Client: The target is a DUF4154 domain-containing protein from Pseudomonadota: MTGRHARRFWLPALFVLGNAIAAPALSAETGAQSRADAVGQVVMGILSYARWPQQPDVIRLCVVGDPAYANALLDGTASPVGLPVRIGVALPDSSRLAEDCDAVYLGGLNEARRQKVLQHIVGRPVLSIVEDDAECAVGAMFCLDVGPERVRFQVNLDSVTRSGVRINPNVLQLSRRRPSP
The starting nanobody is: QVQLVESGGGLVQAGGSLRLSCAASGFIVSFLDMGWYRQAPGKQRELVAAIDISGSTDYGDSVKGRFTISRGNAKNTVYLQMNSLSVEDTAVYYCARGLWVAGTNPWTYLVRYWGQGTQVTVSS

Predicted structure:
């Protein structure tokens, strides 16, 4: 078992072209990038207002699905709020989300898969953020509303209470900030 | 934009040493999981060394004890010190920014960005 760890998941170099899309149609790509930057800032802000029952030295944020607005998080260019945050990914079907992640960011999942992910973390100290559930009824703690001019969010208080993660009420001030410069 | 630029490759005699550098721009390496990979002719690219945000490191079996990954946070640079080189270490070496994959071995990564690579050639 030792030394045979893992296939060491050798992913081909062409697996993801994170920077290749320099399209000539600048307006649409600029808008999507600006929203991803704003989402990254909001997410890092939300994390800064949270306290876990056992505060981790490094917050493990797992991106789940195929979200539309997570590129600033994944690229590591989100606003520096002074938190040590480790950005990773997790498969939606992972049974270990609550063991491996202190926070999850969900997007690009159909409703059934989103519900299943949230069921795996219910009652566990995992801060959940979803970018594409406007009704905020499926069990995530924070539900983003990503608009062209700003990122807003709703907080599901029942989900917060069940998680045991404590949220400073000043988090609501983040909804008043403009996402674009 | 994110960019990784490797340097320090070249020709070295077996038993010798080299230090590779990876200069990063567009993000801060001390906040990210970083790694070195290599690809020998006709072979698949393989993980050589990784360092996580906490400073914990891991190494491929064939280089363990000979290679050391580190980072210089003031210079935003990741290093690979390679000692006791052999012909089997001949490859293009790539710096990489990785995304940790939850639920797997802690050193399994999905590579987000690659550098262009630097050639290391070990002569007998």
């Amino acid at each position: 078992m030792t030394g045979r760890h893992a296939r060491r998941f050798w992913l081909p170099a062409l697996f993801v072209l994170g920077n290749a899309i320099a399209a000539p149609a600048l307006s649409a790509e600029t808008g999507a990038q600006s929203r991803a930057d704003a989402v990254g800032q909001v997410v890092m802000g939300i994390l800064s207002y949270a306290r876990w029952p056992q505060q981790p030295d490094v917050i493990r944020l797992c991106v789940v699905g195929d979200p539309a607005y997570a590129n600033a998080l994944l690229d590591g260019t989100a606003s520096p709020v002074g938190l040590p945050v480790r950005i990773g990914v997790a498969l939606p079907d992972s049974s270990r989300l609550a063991e491996d992640c202190d926070a999850v960011y969900l997007g690009g999942l159909n409703e059934a898969r989103r519900q299943k992910v949230l069921q795996h973390i219910v009652g566990r100290p995992v801060l959940s953020i979803v970018e594409d559930d406007a009704e905020c009824a499926v069990g995530a703690m924070f539900c983003l509303d990503v608009g062209p001019e700003r990122v807003r969010f709703q907080v599901n208080l029942d989900s917060v209470t069940r998680s045991g993660v404590r949220i400073n009420p000043n988090v609501l001030q983040l909804s008043r900030r403009r996402p674009s410069p | 934009q994110v960019q990784l630029v490797e340097s320090g490759g070249g020709l070295v005699q077996a038993g010798g040493s080299l230090r590779l550098s990876c200069a990063a721009s567009g993000f801060i390496v001390s906040f990210l999981d970083m790694g070195w990979y290599r690809q020998a002719p006709g072979k698949q690219r393989e993980l050589v060394a990784a360092i996580d945000i906490s400073g914990s490191t891991d190494y491929g079996d064939s280089v363990k004890g000979r290679f050391t990954i580190s980072r210089g946070n003031a210079k935003n640079t990741v290093y690979l010190q390679m000692n006791s080189l052999s012909v089997e270490d001949t490859a293009v070496y790539y710096c990489a920014r990785g995304l940790w994959v939850a639920g797997t071995n802690p050193w399994t990564y999905l590579v987000r960005y690659w550098g262009q690579g630097t050639q290391v050639t070990v002569s007998s």

Consultant: Every binding outcome here is a judgement of a predicted interface, so structures and outcomes alike are computed, not measured.

Client: The first trial is D52T/W100F/W107F, numbering sequentially along each chain. Binder W100 lies against target R60, C62, R86, G88 and D100. Binder D52 grazes target R86, and W107 has no steady contact. Do these swaps make the nanobody a weaker binder?

Consultant: No, a stronger one by prediction, and this becomes the parent sequence. F100 trades target D100 for I87 and keeps a backbone hydrogen bond to target V89, while binder F31 gains target S79 and V81. The smaller ring may fit this strand surface better, but no single swap can take the credit.

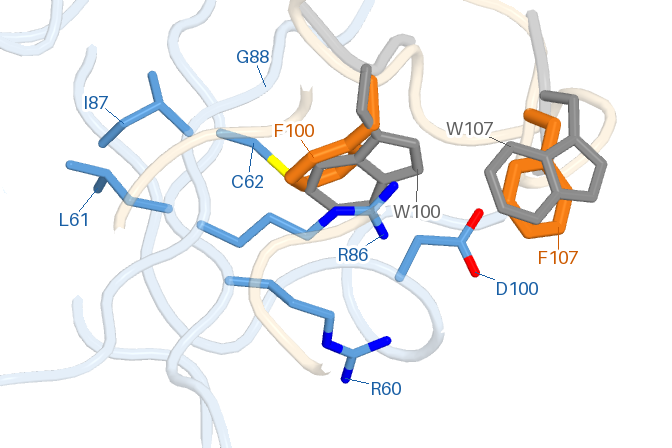
W100F and W107F near target R60, C62, R86 and I87, with old side chains gray, new ones orange and target residues blue. Only one of the repeated predictions is pictured each time, with dashes for its possible hydrogen bonds; the text follows the consensus of the predictions, so the two can differ.

Client: Binder R112 hydrogen-bonds to target N71, touches L74 and forms a salt bridge with D75. Binder L110 meets target V89, and G26 brushes target T77. Does binding get worse or better with G26S/L110I/R112S?

Consultant: Far worse, the predictions say. I110 still meets target V89, but S112 only grazes target L74. Losing arginine's reach and charge is the likeliest cause.

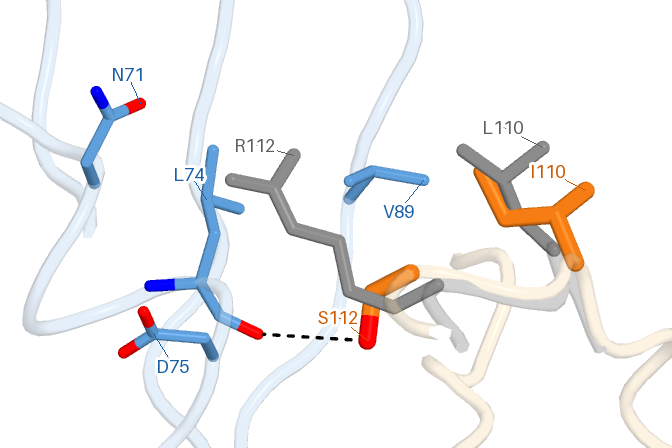
R112S and L110I with target N71, L74, D75 and V89.

Client: Binder D33 forms a salt bridge with target R86, which the F100 ring also touches. Does D33H/F100Y reduce affinity?

Consultant: Yes, predicted affinity falls sharply, and no reliable binding pose emerges. Histidine removes the negative charge facing target R86, and tyrosine adds a hydroxyl that may not fit. Either could be responsible.

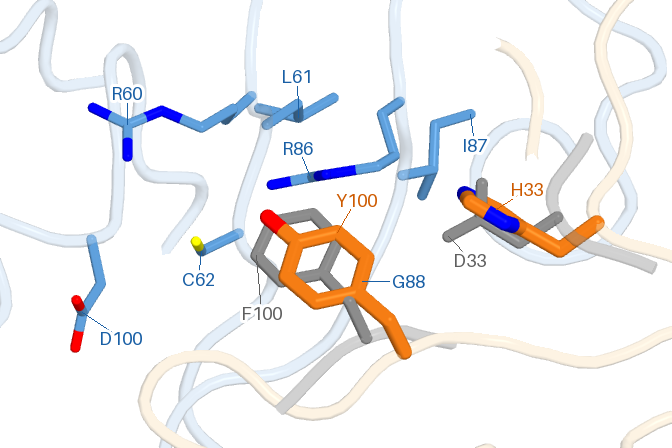
F100Y and D33H with target R60, C62, R86 and I87.

Client: Binder F31 rests on target S79 and V81, and L32 skims target G76. Predict the effect of F31I/L32V on complex formation.

Consultant: It is predicted to be favored, and this becomes the parent sequence. I31 keeps target S79 but loses V81, while V32 still skims target G76. These contacts don't explain the gain.

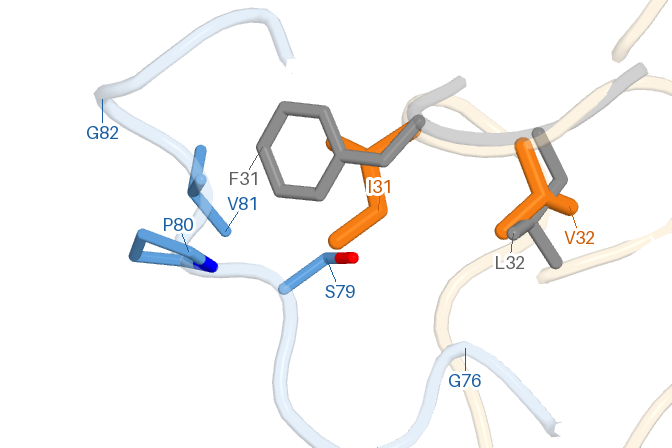
F31I and L32V with target G76, S79 and V81.

Client: Binder F100 covers target R60, C62 and R86 through G88, while R112 pairs with target D75. Does F100L/R112T make a weaker binder?

Consultant: Yes, a far weaker one is predicted, with no dependable pose. Giving up a flat aromatic face and a salt bridge together probably loosens two anchors, though their shares can't be separated.

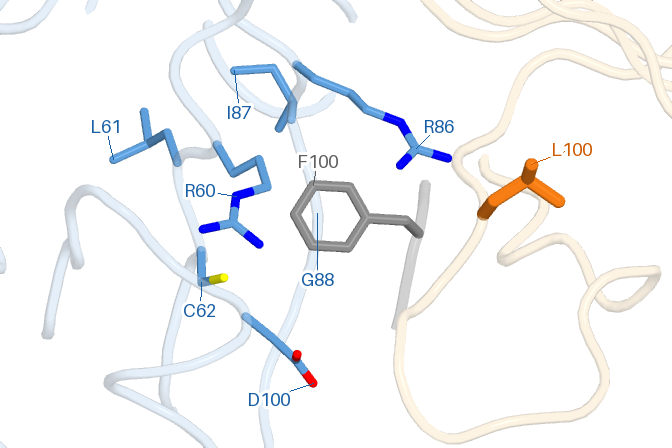
F100L laid onto the parent's pose, with target R60, C62, R86 and I87.

Client: Binder I53 touches target V58, P84 and R86, F100 lies on the target's strands, and the G103 backbone hydrogen-bonds to target D100. Is binding worse or better with I53Y/F100Y/G103L?

Consultant: It is expected to be much worse, and the nanobody can't be placed with confidence. All three side chains grow, so crowding is plausible. F100Y now appears in two heavy losses, but never alone.

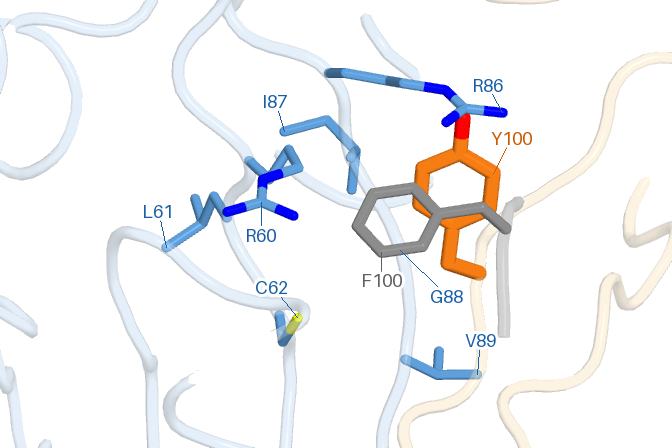
F100Y laid onto the parent's pose, with target R60, C62, I87 and V89.

Client: Binder A102 touches target A90 and shares a backbone hydrogen bond with V89. Binder Y113 hydrogen-bonds to target D75. Does A102N/Y113H reduce affinity?

Consultant: Yes, computed affinity drops steeply, leaving no trustworthy pose. Polar asparagine may be costly to bury where alanine sits, or the shorter histidine may miss target D75.

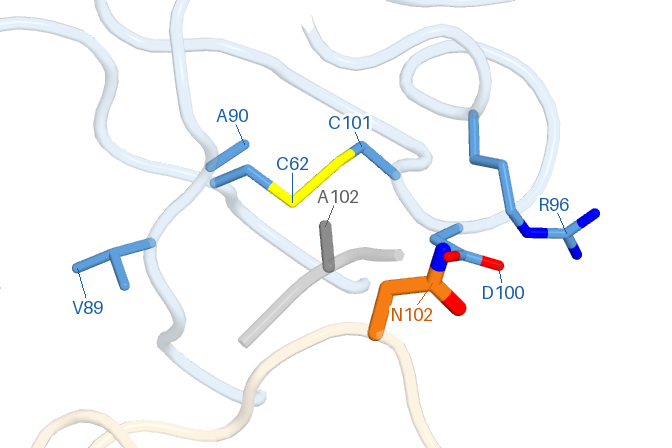
A102N laid onto the parent's pose, with target V89, A90 and D100.

Client: Binder I31 touches target S79, while binder V101 and A102 run along target V89. What does I31N/V101I/A102P do to complex formation?

Consultant: It is predicted to be strongly disfavored, without a credible pose. Proline lacks a backbone NH, which could disrupt pairing with target V89, and asparagine removes a nonpolar side chain at 31. Both explanations are tentative.

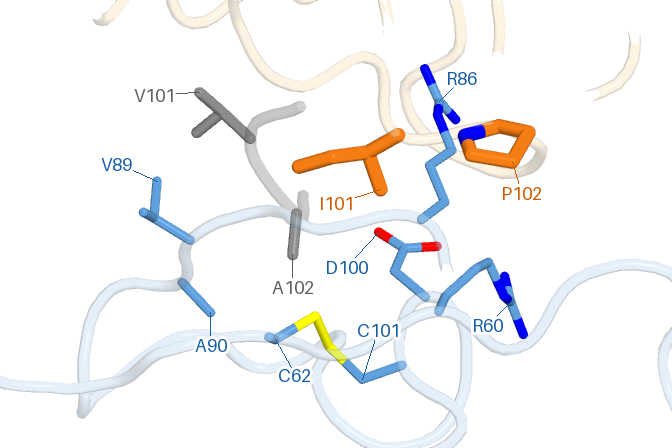
A102P and V101I laid onto the parent's pose, with target C62, V89 and A90.

Client: Binder I31 sits against target S79, and G98 has no steady contact. Does I31F/G98L make a weaker binder?

Consultant: No, the modelled binding is stronger, and this becomes the parent sequence. F31 now meets target P80, binder I53 adds target V85, and binder A102 and F107 reach target D100. L98 makes no steady contact, but replacing flexible glycine might stabilize the CDR3 loop. Position 31 has now changed in both directions within improved designs, so neither residue is clearly preferred.

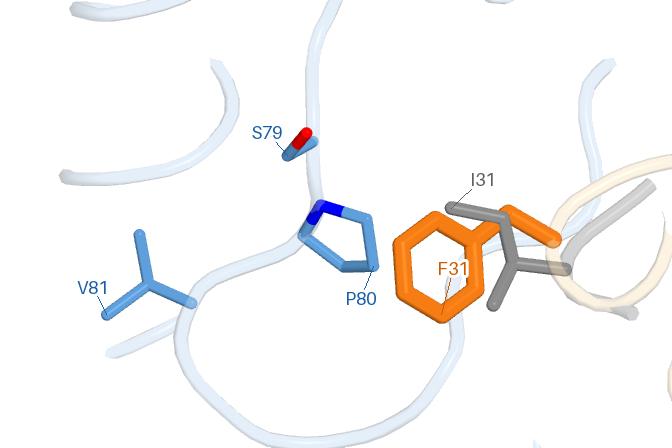
I31F with target S79, P80 and V81.

Client: In this parent sequence, binder V101 touches target V89. Binder A102 bonds to that residue's backbone and touches target A90 and D100. Does binding get worse or better with V101I/A102P?

Consultant: Most likely neither, by prediction, so the parent sequence stays. P102 loses the backbone bond but adds target C62 and C101, while binder I101 only grazes target V89. The new packing may offset the lost bond. The earlier loss with these swaps may therefore reflect I31N or the different parent sequence.

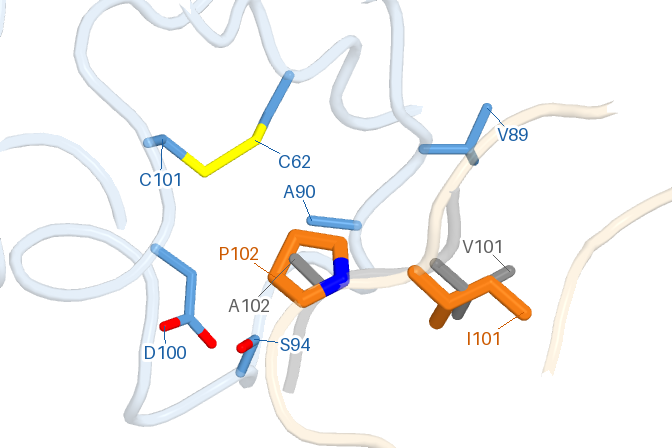
A102P and V101I with target C62, V89, A90 and C101.

Client: Binder T52 now leans on target R86, and F100 adds backbone bonds with target I87 and V89 to its ring contacts. Predict the effect of T52Y/F100E on complex formation.

Consultant: It is predicted to be heavily disfavored. E100 forms a salt bridge with target R86 and keeps the V89 bond, but the ring's packing is gone. The pose shifts, Y52 has no steady contact, and binder I53 leaves target V58 and P84. A new charge pair apparently can't cover those losses.

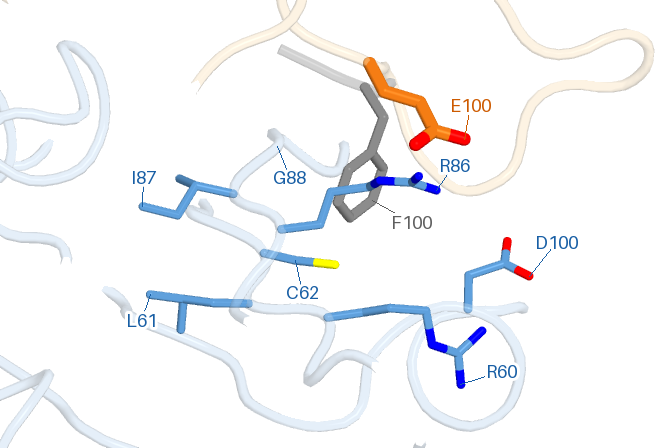
F100E with target R60, C62, R86 and I87.

Client: T52D/F100W restores the starting residues at those same two positions, both touching target R86. Does it make a weaker binder?

Consultant: Yes, a weaker one is predicted. W100 adds contact with target D100 and a hydrogen bond to the I87 backbone, but binder A102 and F107 lose target D100, and D52 hardly reaches target R86. The larger ring may displace its neighbors, or threonine may pack better than aspartate. This supports T52 and F100 as a pair.

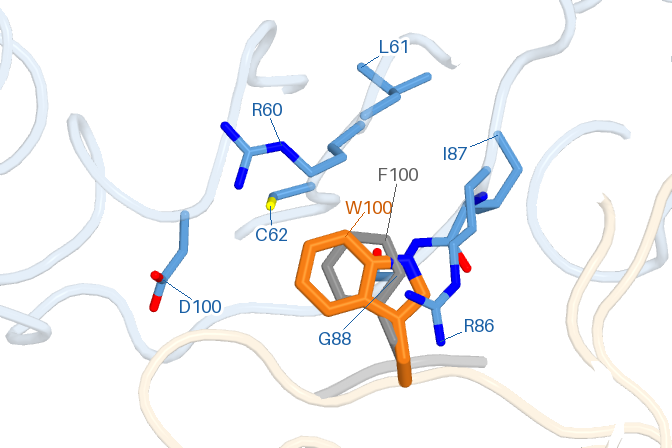
F100W with target R60, R86, I87 and D100.

Client: Binder F27 skims target D75 and G76, I53 touches target V58 and P84 through R86, and Y113 hydrogen-bonds to target D75. Is binding worse or better with F27L/I53Q/Y113T?

Consultant: Neither is expected, and the parent sequence stays. L27 remains peripheral, Q53 keeps target V58 and R86, and T113 loses contact. Binder V2 gains target D75 and binder R97 bonds to the target L73 backbone, perhaps compensating. The Y113 bond seems dispensable here, which casts more suspicion on A102N in the earlier trial.

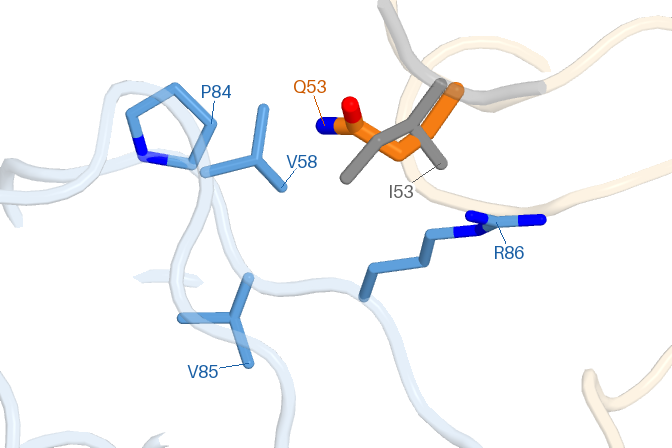
I53Q with target V58, P84, V85 and R86.

Client: Binder V101 lies on target V89, with A102 against target A90 and D100. Does V101I/A102M reduce affinity?

Consultant: Yes, predicted affinity decreases greatly. M102 reaches further, adding target C62, S94, R96, L97 and C101, yet binder G103 and F107 lose their hold on target D100. V101I is tolerated alongside proline in this parent sequence, which points to methionine. Its length may push the loop out of place despite the extra contacts.

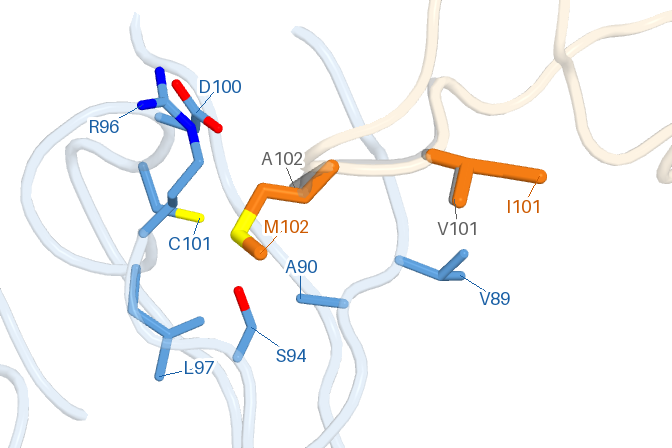
A102M and V101I with target V89, S94, R96 and D100.

Client: Binder G26 brushes target T77, and the G103 backbone bonds to target D100. How does G26H/G103W affect complex formation?

Consultant: It is predicted to be disfavored. H26 still only brushes the target. W103 keeps the backbone bond and gains target S94 and R96, but binder F107 loses target D100. The loop may prefer glycine's flexibility at 103, though that swap isn't isolated.

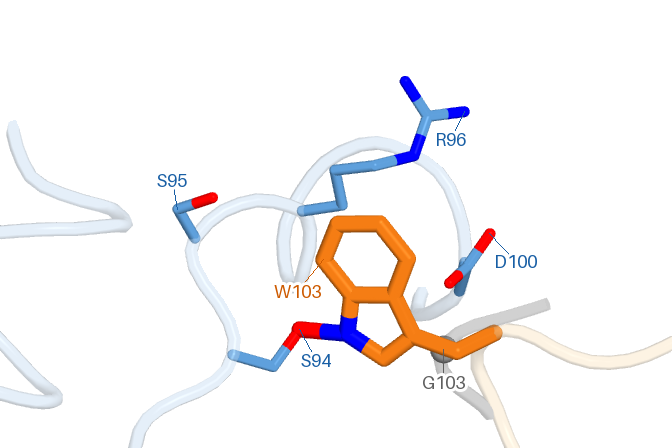
G103W with target S94, R96 and D100.

Client: Binder R97 hydrogen-bonds to the target L74 backbone, Y109 grazes target R86, and Y113 bonds to target D75. Does R97P/Y109I/Y113L make a weaker binder?

Consultant: Yes, far weaker in the prediction, with no reliable pose. Since losing Y113 can be tolerated, R97P is the main suspect: it removes a hydrogen-bonding side chain and may distort the base of CDR3.

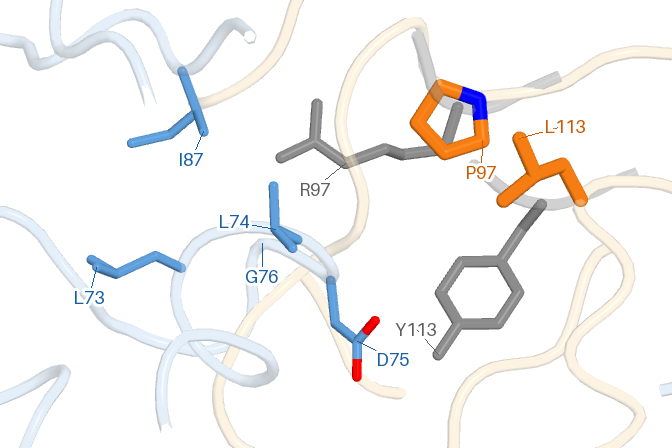
R97P and Y113L laid onto the parent's pose, with target L73, L74 and D75.

Client: Which design is best overall?

Consultant: The parent sequence carrying L32V/D52T/G98L/W100F/W107F, predicted to bind far better than the start: QVQLVESGGGLVQAGGSLRLSCAASGFIVSFVDMGWYRQAPGKQRELVAAITISGSTDYGDSVKGRFTISRGNAKNTVYLQMNSLSVEDTAVYYCARLLFVAGTNPFTYLVRYWGQGTQVTVSS

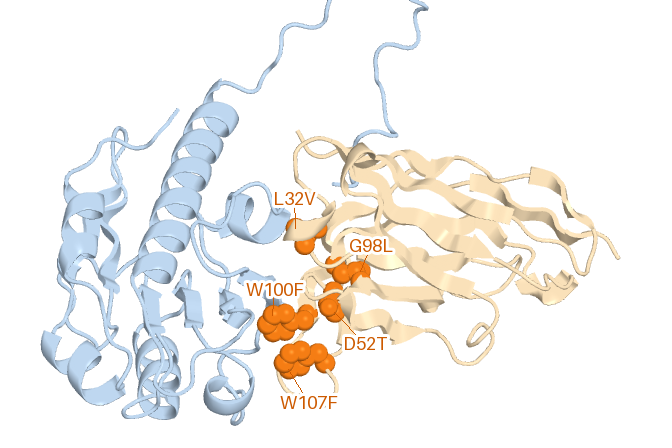
The whole final complex, with the target pale blue, the binder pale orange and side chains that differ from the start as orange spheres.

Client: What does this target want from a binder?

Consultant: The predictions favor a CDR3 that pairs its backbone with target I87 and V89. Phenylalanine at binder position 100 covers target R60, C62 and R86 through G88, flanked by the binder's nonpolar L99 and V101. Compact residues suit the next stretch: alanine or proline at 102, and glycine at 103.

Charge pairs lie on either side. Binder D33 meets target R86, with binder T52 and I53 packed nearby. Binder R112 meets target D75, while binder R97 holds the target L74 backbone. Binder positions 31, 53 and 113 allow some variation, and V32 and L98 accompany gains with little or no direct contact.

The predictions argue against removing those charges, replacing F100, putting bulk at 102 or 103, asparagine at 102, or proline at 97, although all of this is inferred from combined swaps. They favor preserving the loop's fit over simply adding contacts.